# Substitutions in an antibody Fv directed at porcine PSP-I

The target is major seminal plasma glycoprotein PSP-I of the pig, Sus scrofa: LDYHACGGRLTDDYGTIFTYKGPKTECVWTLQVDPKYKLLVSIPTLNLTCGKEYVEILEGAPGSKSLGKFCEGLSILNRGSSGMTVKYKRDSGHPASPYEIIFLRDSQG

The starting binder is an antibody Fv, with heavy (HC) and light (LC) variable domains: VH: QITLKESGPTLVKPTQTLTLTCTFSGFSLSEILEFISWIRQPPGKALEWLASINFIDVKYYNPSLKSRLTVTKDTSKNQVVLTMTNMDPVDTATYYCARGYRLRLDYWGQGTLVTVSS VL: DIQMTQSPSSLSTSVGDRVTITCRASQDIDNYVAWYQQKPGKAPKLLIYDADNLESGVASRFSGSGSGTDFTFTISSLQPEDVATYFCQQTKNFSTTFGQGTKLEIK

Structure prediction before any mutation:
């Protein structure tokens, strides 16, 4: 499933979050699968403007442990709970750089 | 050039275990939504998905067959192996391996007919 | 499981005709449909993905449309080499399922 909006609740077993091109500077996606599964969040290539933009990945719901804030890198891959959070933030006035953030329900065993 | 090829026995007796190997070349699995999938097609019938595996060993199985299926990979040999236990004549089909992204299957092997018969 | 129901099950028409094949999903699958061509004794070939995207190297006479539960595959002008079975696939979830196929013949 392809997601282009700024934030929202995503309940599919897999999908891709694409760059939000609108005026909001902070987007929060909550990912939720059946509690018996875990989630994976992958960013194969991230090339944001460091200091001006970042993606943050949380292990669970909003307010849970941060697995990291990322502005650049290759093969970013994080495992979390059945309900992970992805945040994108940019400084006011800074245009959004392209990003693709992939999620996938992990296998049961 | 991307290729996939299925290998294994073409005749299996009821109750035996089928082991099929998919050997692929021209690509490496590198993204979590990239899968090697096994699909079968009984003669004259619809395709049925069996199992999928990605480069970090995330595995999915057809729920109706899950207890009979195991999929593994050997990345150093560019191989994916399917094992299906307790074969029955109704399992007679052409078995394909295919590469896909987000479940759409853009490259297929030629398939191998497996007949289950006494 | 999401069931995919194709219509018609077979179709016989003339070279140059417009061909329309439909698939209905048992639940909303957004645009997550792929279409395949399969010739006798051959592996399927992907033609269209995400309902309306033409796979690279596929002839422009093939197209797809739809969203939600109702999807359409079209051949704008049938050619002799298009004799095959065509089927849809839902790619919404990992229990992916295929339509039963539509056998296309030339009169």
């Amino acid at each position: 499933l392809d997601y282009h909006a700024c934030g929202g609740r995503l309940t599919d077993d897999y999908g891709t979050i694409f760059t939000y091109k609108g005026p909001k500077t902070e987007c929060v996606w909550t990912l939720q699968v059946d509690p018996k599964y875990k989630l994976l969040v992958s960013i194969p290539t991230l090339n944001l403007t460091c200091g001006k933009e970042y993606v943050e990945i949380l292990e669970g719901a909003p307010g849970s442990k941060s697995l990291g804030k990322f502005c650049e890198g290759l093969s970013i891959l994080n495992r979390g709970s059945s309900g992970m959070t992805v945040k994108y933030k940019r400084d006011s006035g800074h245009p959004a750089s392209p990003y693709e953030i992939i999620f996938l329900r992990d296998s049961q065993g | 050039q991307i290729t996939l090829k299925e290998s294994g026995p073409t005749l299996v007796k009821p109750t035996q275990t089928l082991t099929l190997t998919c050997t692929f070349s021209g690509f490496s699995l590198s993204e979590i939504l990239e899968f090697i999938s096994w699909i079968r097609q009984p003669p004259g019938k619809a395709l049925e998905w069996l199992a999928s595996i990605n480069f970090i060993d995330v595995k999915y199985y057809n729920p109706s067959l899950k207890s009979r299926l195991t999929v593994t990979k050997d990345t150093s040999k560019n191989q994916v192996v399917l094992t299906m236990t307790n074969m029955d004549p109704v399992d007679t089909a052409t078995y394909y391996c295919a590469r896909g992204y987000r479940l759409r299957l853009d490259y297929w092997g030629q398939g191998t007919l497996v007949t289950v018969s006494s | 499981d999401i069931q995919m129901t194709q219509s018609p099950s077979s179709l016989s028409t003339s070279v140059g005709d417009r061909v329309t094949i439909t698939c209905r999903a048992s639940q909303d699958i957004d645009n997550y449909v792929a279409w395949y061509q399969q010739k006798p004794g051959k592996a399927p070939k992907l033609l269209i993905y995400d309902a309306d995207n033409l796979e690279s190297g596929v002839a422009s006479r093939f197209s797809g449309s739809g969203s939600g539960t109702d999807f359409t595959f079209t051949i704008s002008s049938l050619q002799p080499e298009d004799v095959a079975t065509y089927f849809c696939q839902q790619t919404k979830n990992f229990s992916t399922t295929f339509g039963q196929g539509t056998k296309l013949e030339i009169k």

Numbering runs sequentially along each chain and follows no antibody scheme. Binder residues carry the prefix HC or LC, and residues without it belong to the target.

The site lies mostly on strands, where target Y14, I102 and L104 offer a largely nonpolar surface. In the starting complex, HC I32, HC L33, HC F35, HC L103 and LC F94 lie against it. Around it are charged groups: target D2 pairs with HC R102, and target D12 with LC K92.

All structures and binding outcomes here are computed predictions, not measurements. Each step alters the best design so far, called the incumbent, and is compared with it.

## Step 1: HC N to I at position 54, HC R to W at position 102, LC K to Y at position 92

In the model, these substitutions render the binder less sticky toward the target, and they are dropped. The salt bridges to target D2 and D12 disappear and the pose changes. HC W102 lies against L39, L40 and L77 through R79, far from the arginine's former partners in the sequence, while HC I54 meets L104 and LC Y92 only grazes L77 and R79. The new packing apparently fails to repay the lost polar contacts.

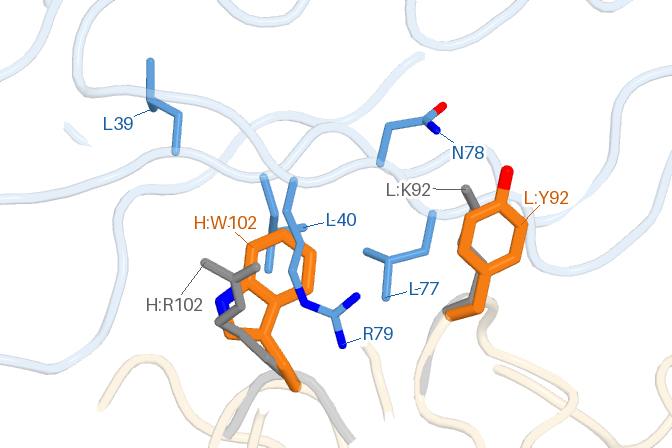
HC R to W at position 102 and LC K to Y at position 92 near target L40, L77 and R79, with the old binder laid onto the new pose (old side chains gray, new orange, target blue). Dashes in these pictures mark polar contacts in a single prediction; the discussion ignores those that don't recur across predictions.

## Step 2: HC V to L at position 58

Following this substitution, the binder is predicted to bind about as tightly as the incumbent, which stays. Leucine keeps the valine's contacts with target L104 and D106 and also reaches L40. Nearby, HC Y60 trades packing on L104 and R105 for D106, so gains and losses may cancel.

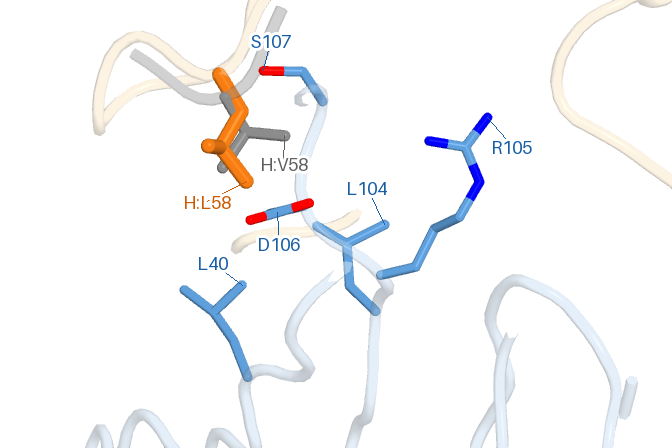
HC V to L at position 58, with target L40, L104 and D106.

## Step 3: HC E to T at position 31, HC Y to F at position 60, LC Y to K at position 32

Introducing this trio decreases predicted affinity, and it is set aside. HC T31 gains contact with target I102, but HC F60 lacks the hydroxyl that bonded to the R105 backbone. LC K32 still touches L1 but gives up the tyrosine's bond to the D2 backbone. The two missing hydrogen bonds are plausible costs, though neither is tested alone.

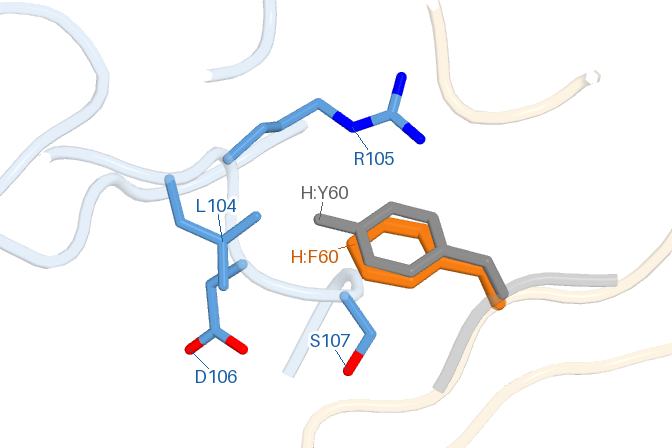
HC Y to F at position 60, with target L104 through S107.

## Step 4: LC F to Y at position 94

The added hydroxyl probably renders the binder less sticky in the model, so phenylalanine stays. Either ring rests on target Y14 and L104, and the contacts do not explain a difference. One possibility is that the hydroxyl sheds water without finding a partner.

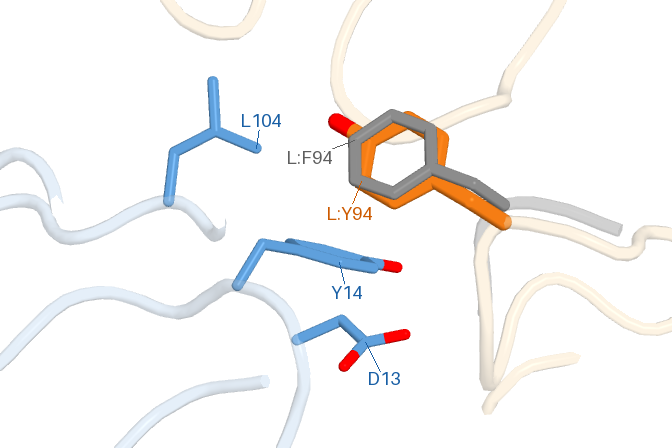
LC F to Y at position 94, beside target D13, Y14 and L104.

## Step 5: HC E to N at position 31

With asparagine here, the binder is expected to bind less tightly, and the incumbent stands. Both side chains merely brush target P44 and I102. Elsewhere HC Y60 loses its packing against L104 and R105, which suggests an indirect effect.

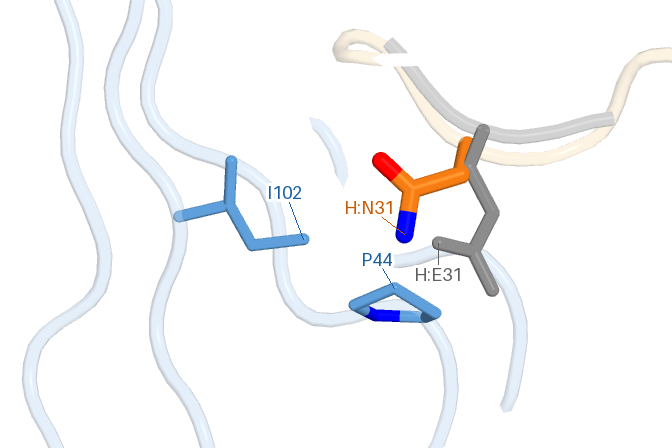
HC E to N at position 31, near target P44 and I102.

## Step 6: LC Y to W at position 32, LC F to W at position 94

Introducing two tryptophans greatly decreases predicted affinity, and neither is kept. The original rings cover target L1, Y14 and L104, whereas the variant cannot be placed reliably. The larger indoles may crowd the site, but there are no dependable contacts to confirm this.

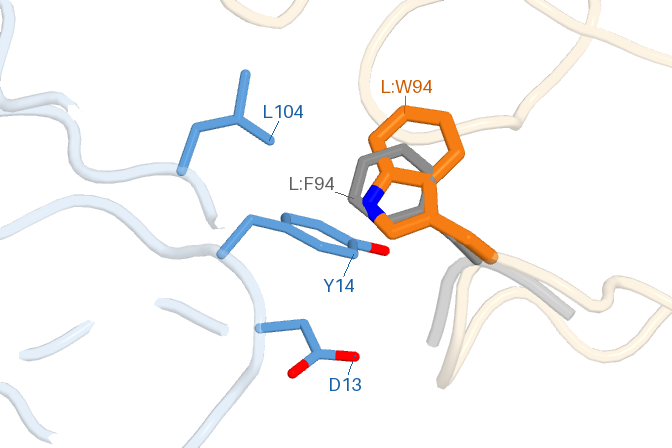
LC F to W at position 94, with target D13, Y14 and L104.

## Step 7: HC I to Y at position 56, LC Y to I at position 32

This pair renders the binder far less sticky in the model and is discarded. In the incumbent, HC I56 rests on target L77, while LC Y32 touches L1 and bonds to the D2 backbone. An isoleucine side chain cannot make that bond, but with the new pose uncertain, the loss cannot be assigned to either substitution.

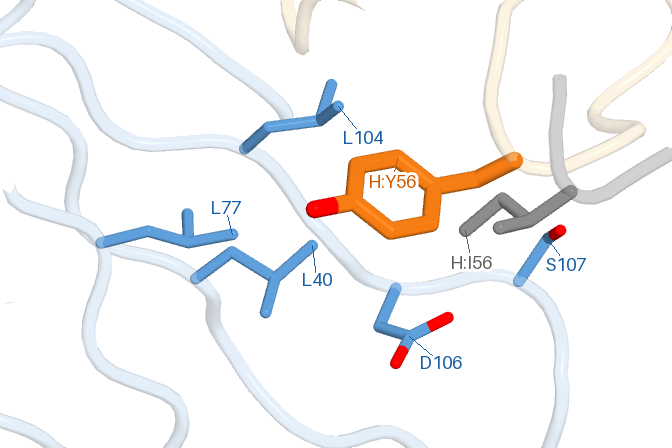
HC I to Y at position 56 near target L40, L77 and L104, with the old binder laid onto the new pose.

## Step 8: HC D to N at position 57, LC D to L at position 30, LC K to I at position 92

Following these substitutions, the binder is predicted to bind much less tightly, and the incumbent remains. No trustworthy pose emerges. HC D57 only skims target S107 and LC D30 has no regular partner, so removal of the salt bridge from LC K92 to D12 is the most evident suspect, though an unproven one.

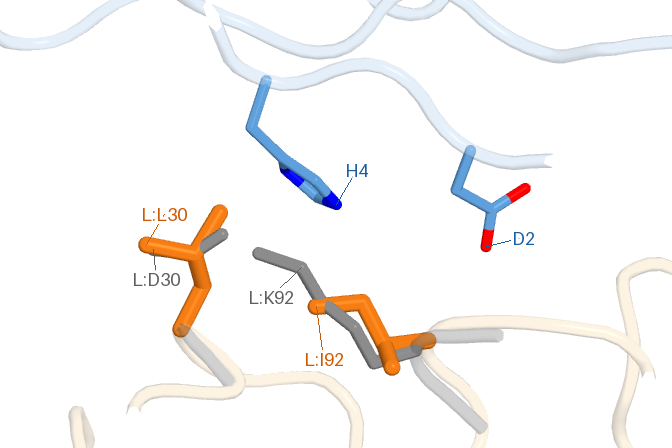
LC K to I at position 92 and LC D to L at position 30 near target D2 and H4, with the old binder laid onto the new pose.

## Step 9: HC E to M at position 34

Introducing methionine sharply decreases predicted affinity, so glutamate is retained. HC E34 makes no lasting contact with the target, yet the variant has no well-defined pose. Contacts cannot account for this; the glutamate may support the loop that presents its neighbors HC L33 and HC F35.

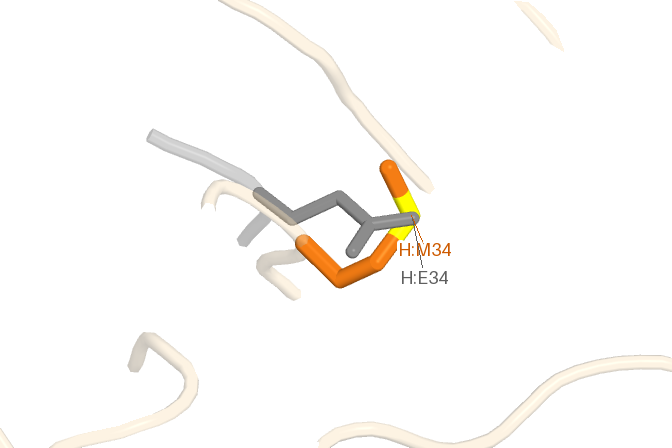
HC E to M at position 34, with the old binder laid onto the new pose and no target residue close enough to draw.

## Step 10: HC I to T at position 32, LC Y to F at position 32

In the model, these substitutions make the binder far less sticky, and both are dropped. HC I32 normally fits against target S42, I102 and L104, a mostly nonpolar patch that should suit threonine less well. Phenylalanine, meanwhile, lacks the hydroxyl for bonding to the D2 backbone. Either could matter, but the variant gives no reliable structure to inspect.

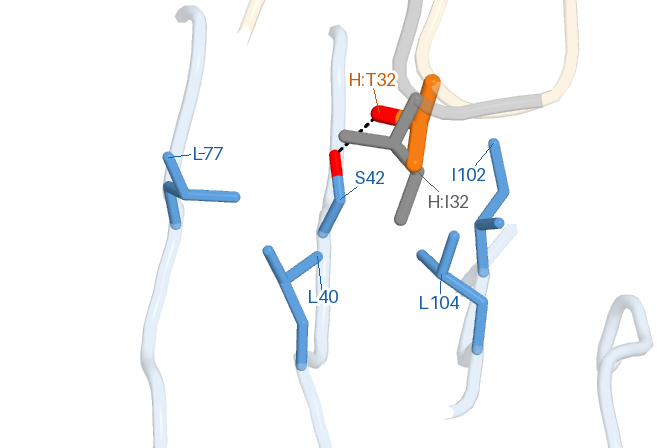
HC I to T at position 32, with target S42, I102 and L104.

## Step 11: LC Y to K at position 32, LC N to S at position 93, LC F to V at position 94

Following these substitutions, the binder is predicted to bind more tightly, and it becomes the incumbent. LC K32 keeps contact with target L1 and replaces the hydrogen bond to the D2 backbone with a salt bridge to its side chain. LC S93 loses the asparagine's faint contact with Y14, and LC V94 only grazes D13, Y14 and R105, giving up the ring's packing on Y14 and L104.

The new charge pair is an attractive explanation. However, the same lysine forms no bridge in step 3, so its value may depend on the accompanying substitutions.

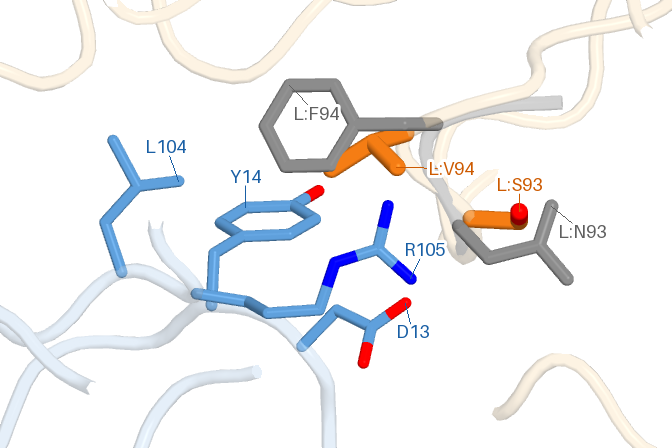
LC F to V at position 94 and LC N to S at position 93, with target D13, Y14, L104 and R105.

## Step 12: LC K to R at position 32

Introducing arginine slightly increases predicted affinity, and it is carried forward. It preserves the packing on target L1 and the salt bridge to D2, and adds a hydrogen bond to the L1 backbone. LC V94 also gains a backbone hydrogen bond to D13. The broad guanidinium group can serve several acceptors at once, which may explain the small advantage.

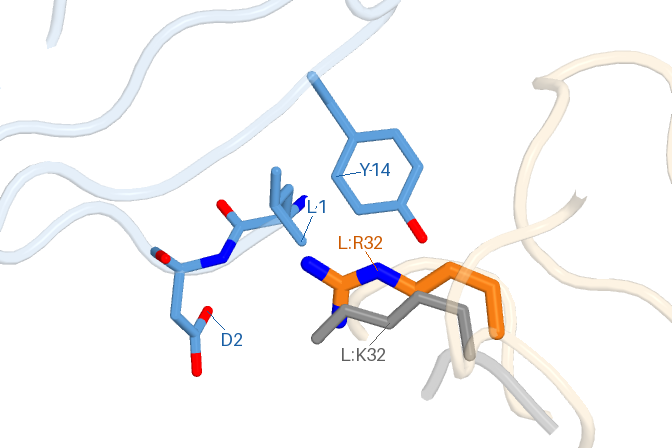
LC K to R at position 32, with target L1, D2 and Y14.

## Step 13: HC K to T at position 59, LC R to K at position 32

This pair renders the binder less sticky in the model and is not adopted. HC T59 makes a backbone hydrogen bond to target S107, which the lysine scarcely reached. LC K32, however, keeps only its packing on L1, losing both the hydrogen bond there and the D2 salt bridge, and LC V94 loses its bond to D13. These losses seem to outweigh the gain.

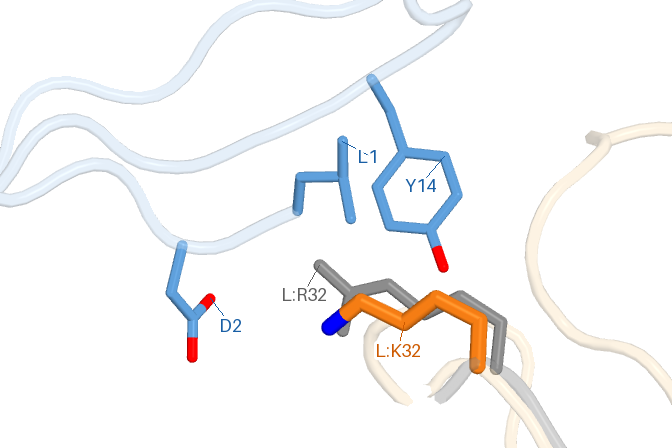
LC R to K at position 32, beside target L1, D2 and Y14.

## Step 14: HC Y to H at position 60, HC G to A at position 100

With these substitutions the binder is expected to bind more tightly, and both enter the incumbent. Histidine retains the hydrogen bond to the target R105 backbone and packs against L104, as the tyrosine by now does not. New hydrogen bonds also join the HC I56 backbone to R79 and LC S93 to D13.

Neither residue at HC position 100 steadily touches the target, although alanine may stiffen its loop. The two contributions cannot be separated.

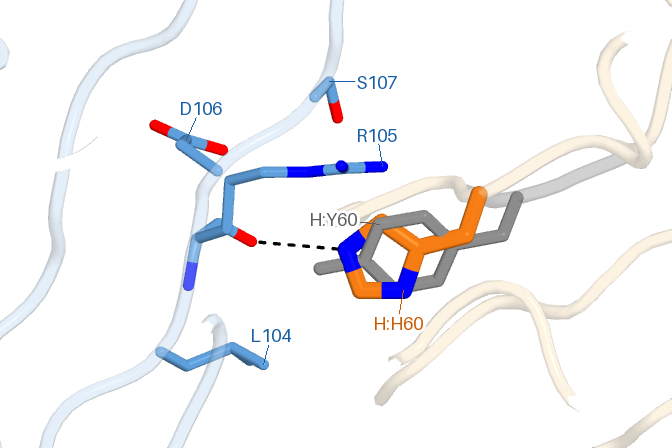
HC Y to H at position 60, with target L104 through S107.

## Step 15: HC E to S at position 31, HC L to M at position 103

Introducing this pair slightly increases predicted affinity, and both are kept. HC S31 lightly touches target I102, where the glutamate had no stable contact, and HC M103 lies on Y14 as leucine did. Flexible methionine may fit the ring better, but the contacts reveal no clear cause.

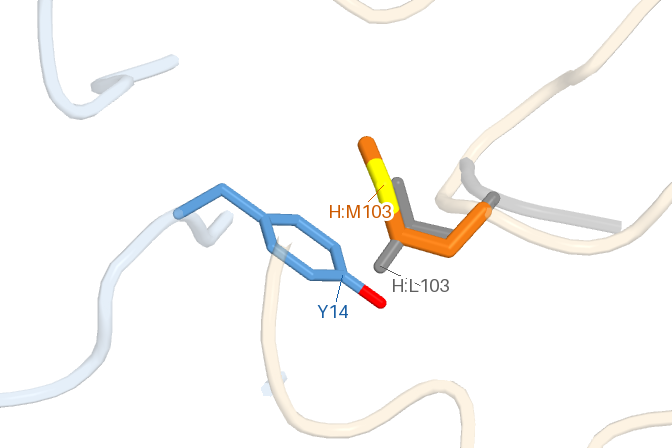
HC L to M at position 103, against target Y14.

## Step 16: HC I to L at position 32, HC L to F at position 33, LC V to K at position 94

In the model, these substitutions leave the binder far less sticky, and the incumbent stands. HC I32 and HC L33 together cover target Y14, L40, S42, I102 and L104, while LC V94 sits against D13. The variant has no dependable pose. Altered shape on the nonpolar patch could be responsible, as could the long, charged lysine.

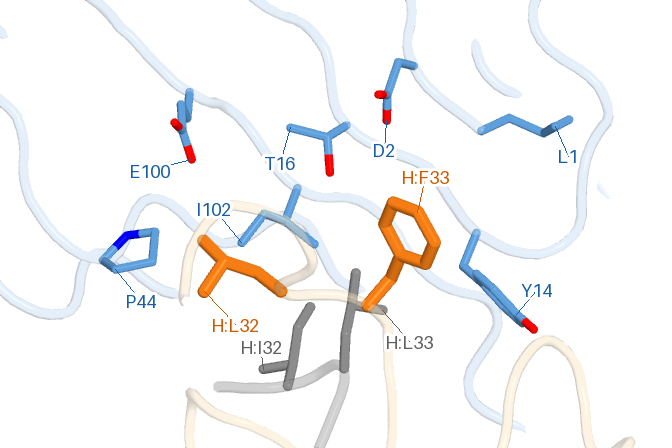
HC L to F at position 33 and HC I to L at position 32, with target Y14, T16, P44 and I102.

## Step 17: LC K to R at position 92, LC V to D at position 94

Following these substitutions, the binder is predicted to bind less tightly, and they are dropped. LC R92 maintains the bridge to target D12 and adds contact with L1. LC D94 gains a salt bridge to R105 but brings its negative charge close to D13. Elsewhere, HC R102 loses its bridge to D2 and HC L33 its contact with L104. Repulsion and these indirect losses plausibly exceed the benefit.

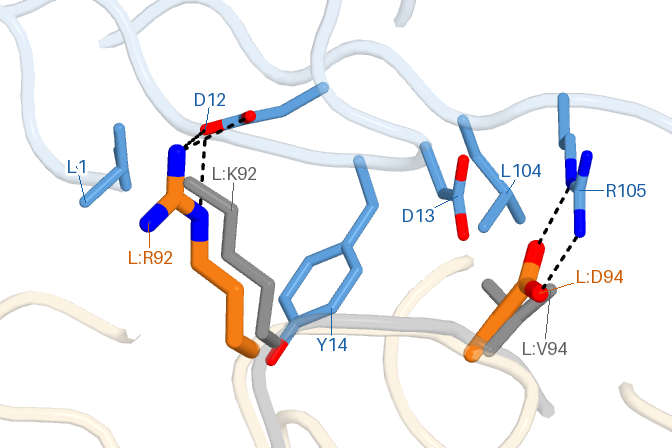
LC V to D at position 94 and LC K to R at position 92, with target L1, D12, D13 and R105.

## The resulting design

The best design is the incumbent from step 15, predicted to bind far better than the start. It carries HC S31, HC H60, HC A100, HC M103, LC R32, LC S93 and LC V94.

Its sequence is: VH: QITLKESGPTLVKPTQTLTLTCTFSGFSLSSILEFISWIRQPPGKALEWLASINFIDVKHYNPSLKSRLTVTKDTSKNQVVLTMTNMDPVDTATYYCARAYRMRLDYWGQGTLVTVSS VL: DIQMTQSPSSLSTSVGDRVTITCRASQDIDNRVAWYQQKPGKAPKLLIYDADNLESGVASRFSGSGSGTDFTFTISSLQPEDVATYFCQQTKSVSTTFGQGTKLEIK

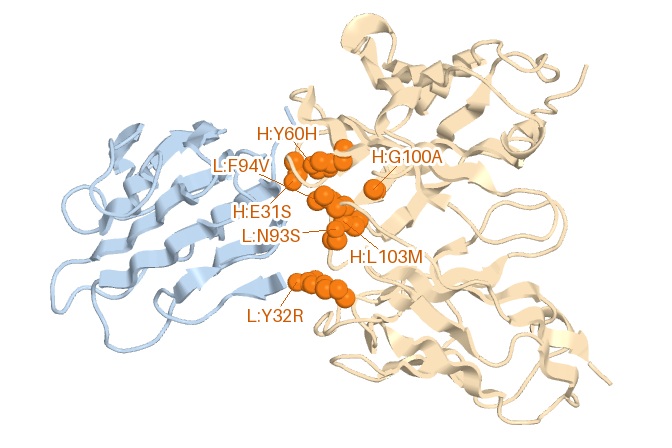
The whole final complex, with the target pale blue, the binder pale orange and the substituted side chains as orange spheres.

## What the target asks of a binder

The predictions favor a nonpolar center. HC I32, HC L33 and HC F35 cover the patch around target I102 and L104, with HC M103 on Y14 and HC I56 on L77. HC position 58 accepts valine or leucine.

Around this center, they favor positive side chains facing the target's acids: HC R102 and LC R32 at D2, and LC K92 at D12. HC position 60 is best served by a side chain that bonds to the R105 backbone, as histidine does. Near D13, the best combination has small, uncharged residues, LC S93 and LC V94.

The predictions disfavor replacing HC E34 with methionine, despite its lack of target contact, and probably tyrosine at LC position 94. They also disfavor combinations that remove the salt bridges, reshape HC I32 and HC L33, or put tryptophan or a charge at LC position 94, although no single member of those combinations is shown to be the cause.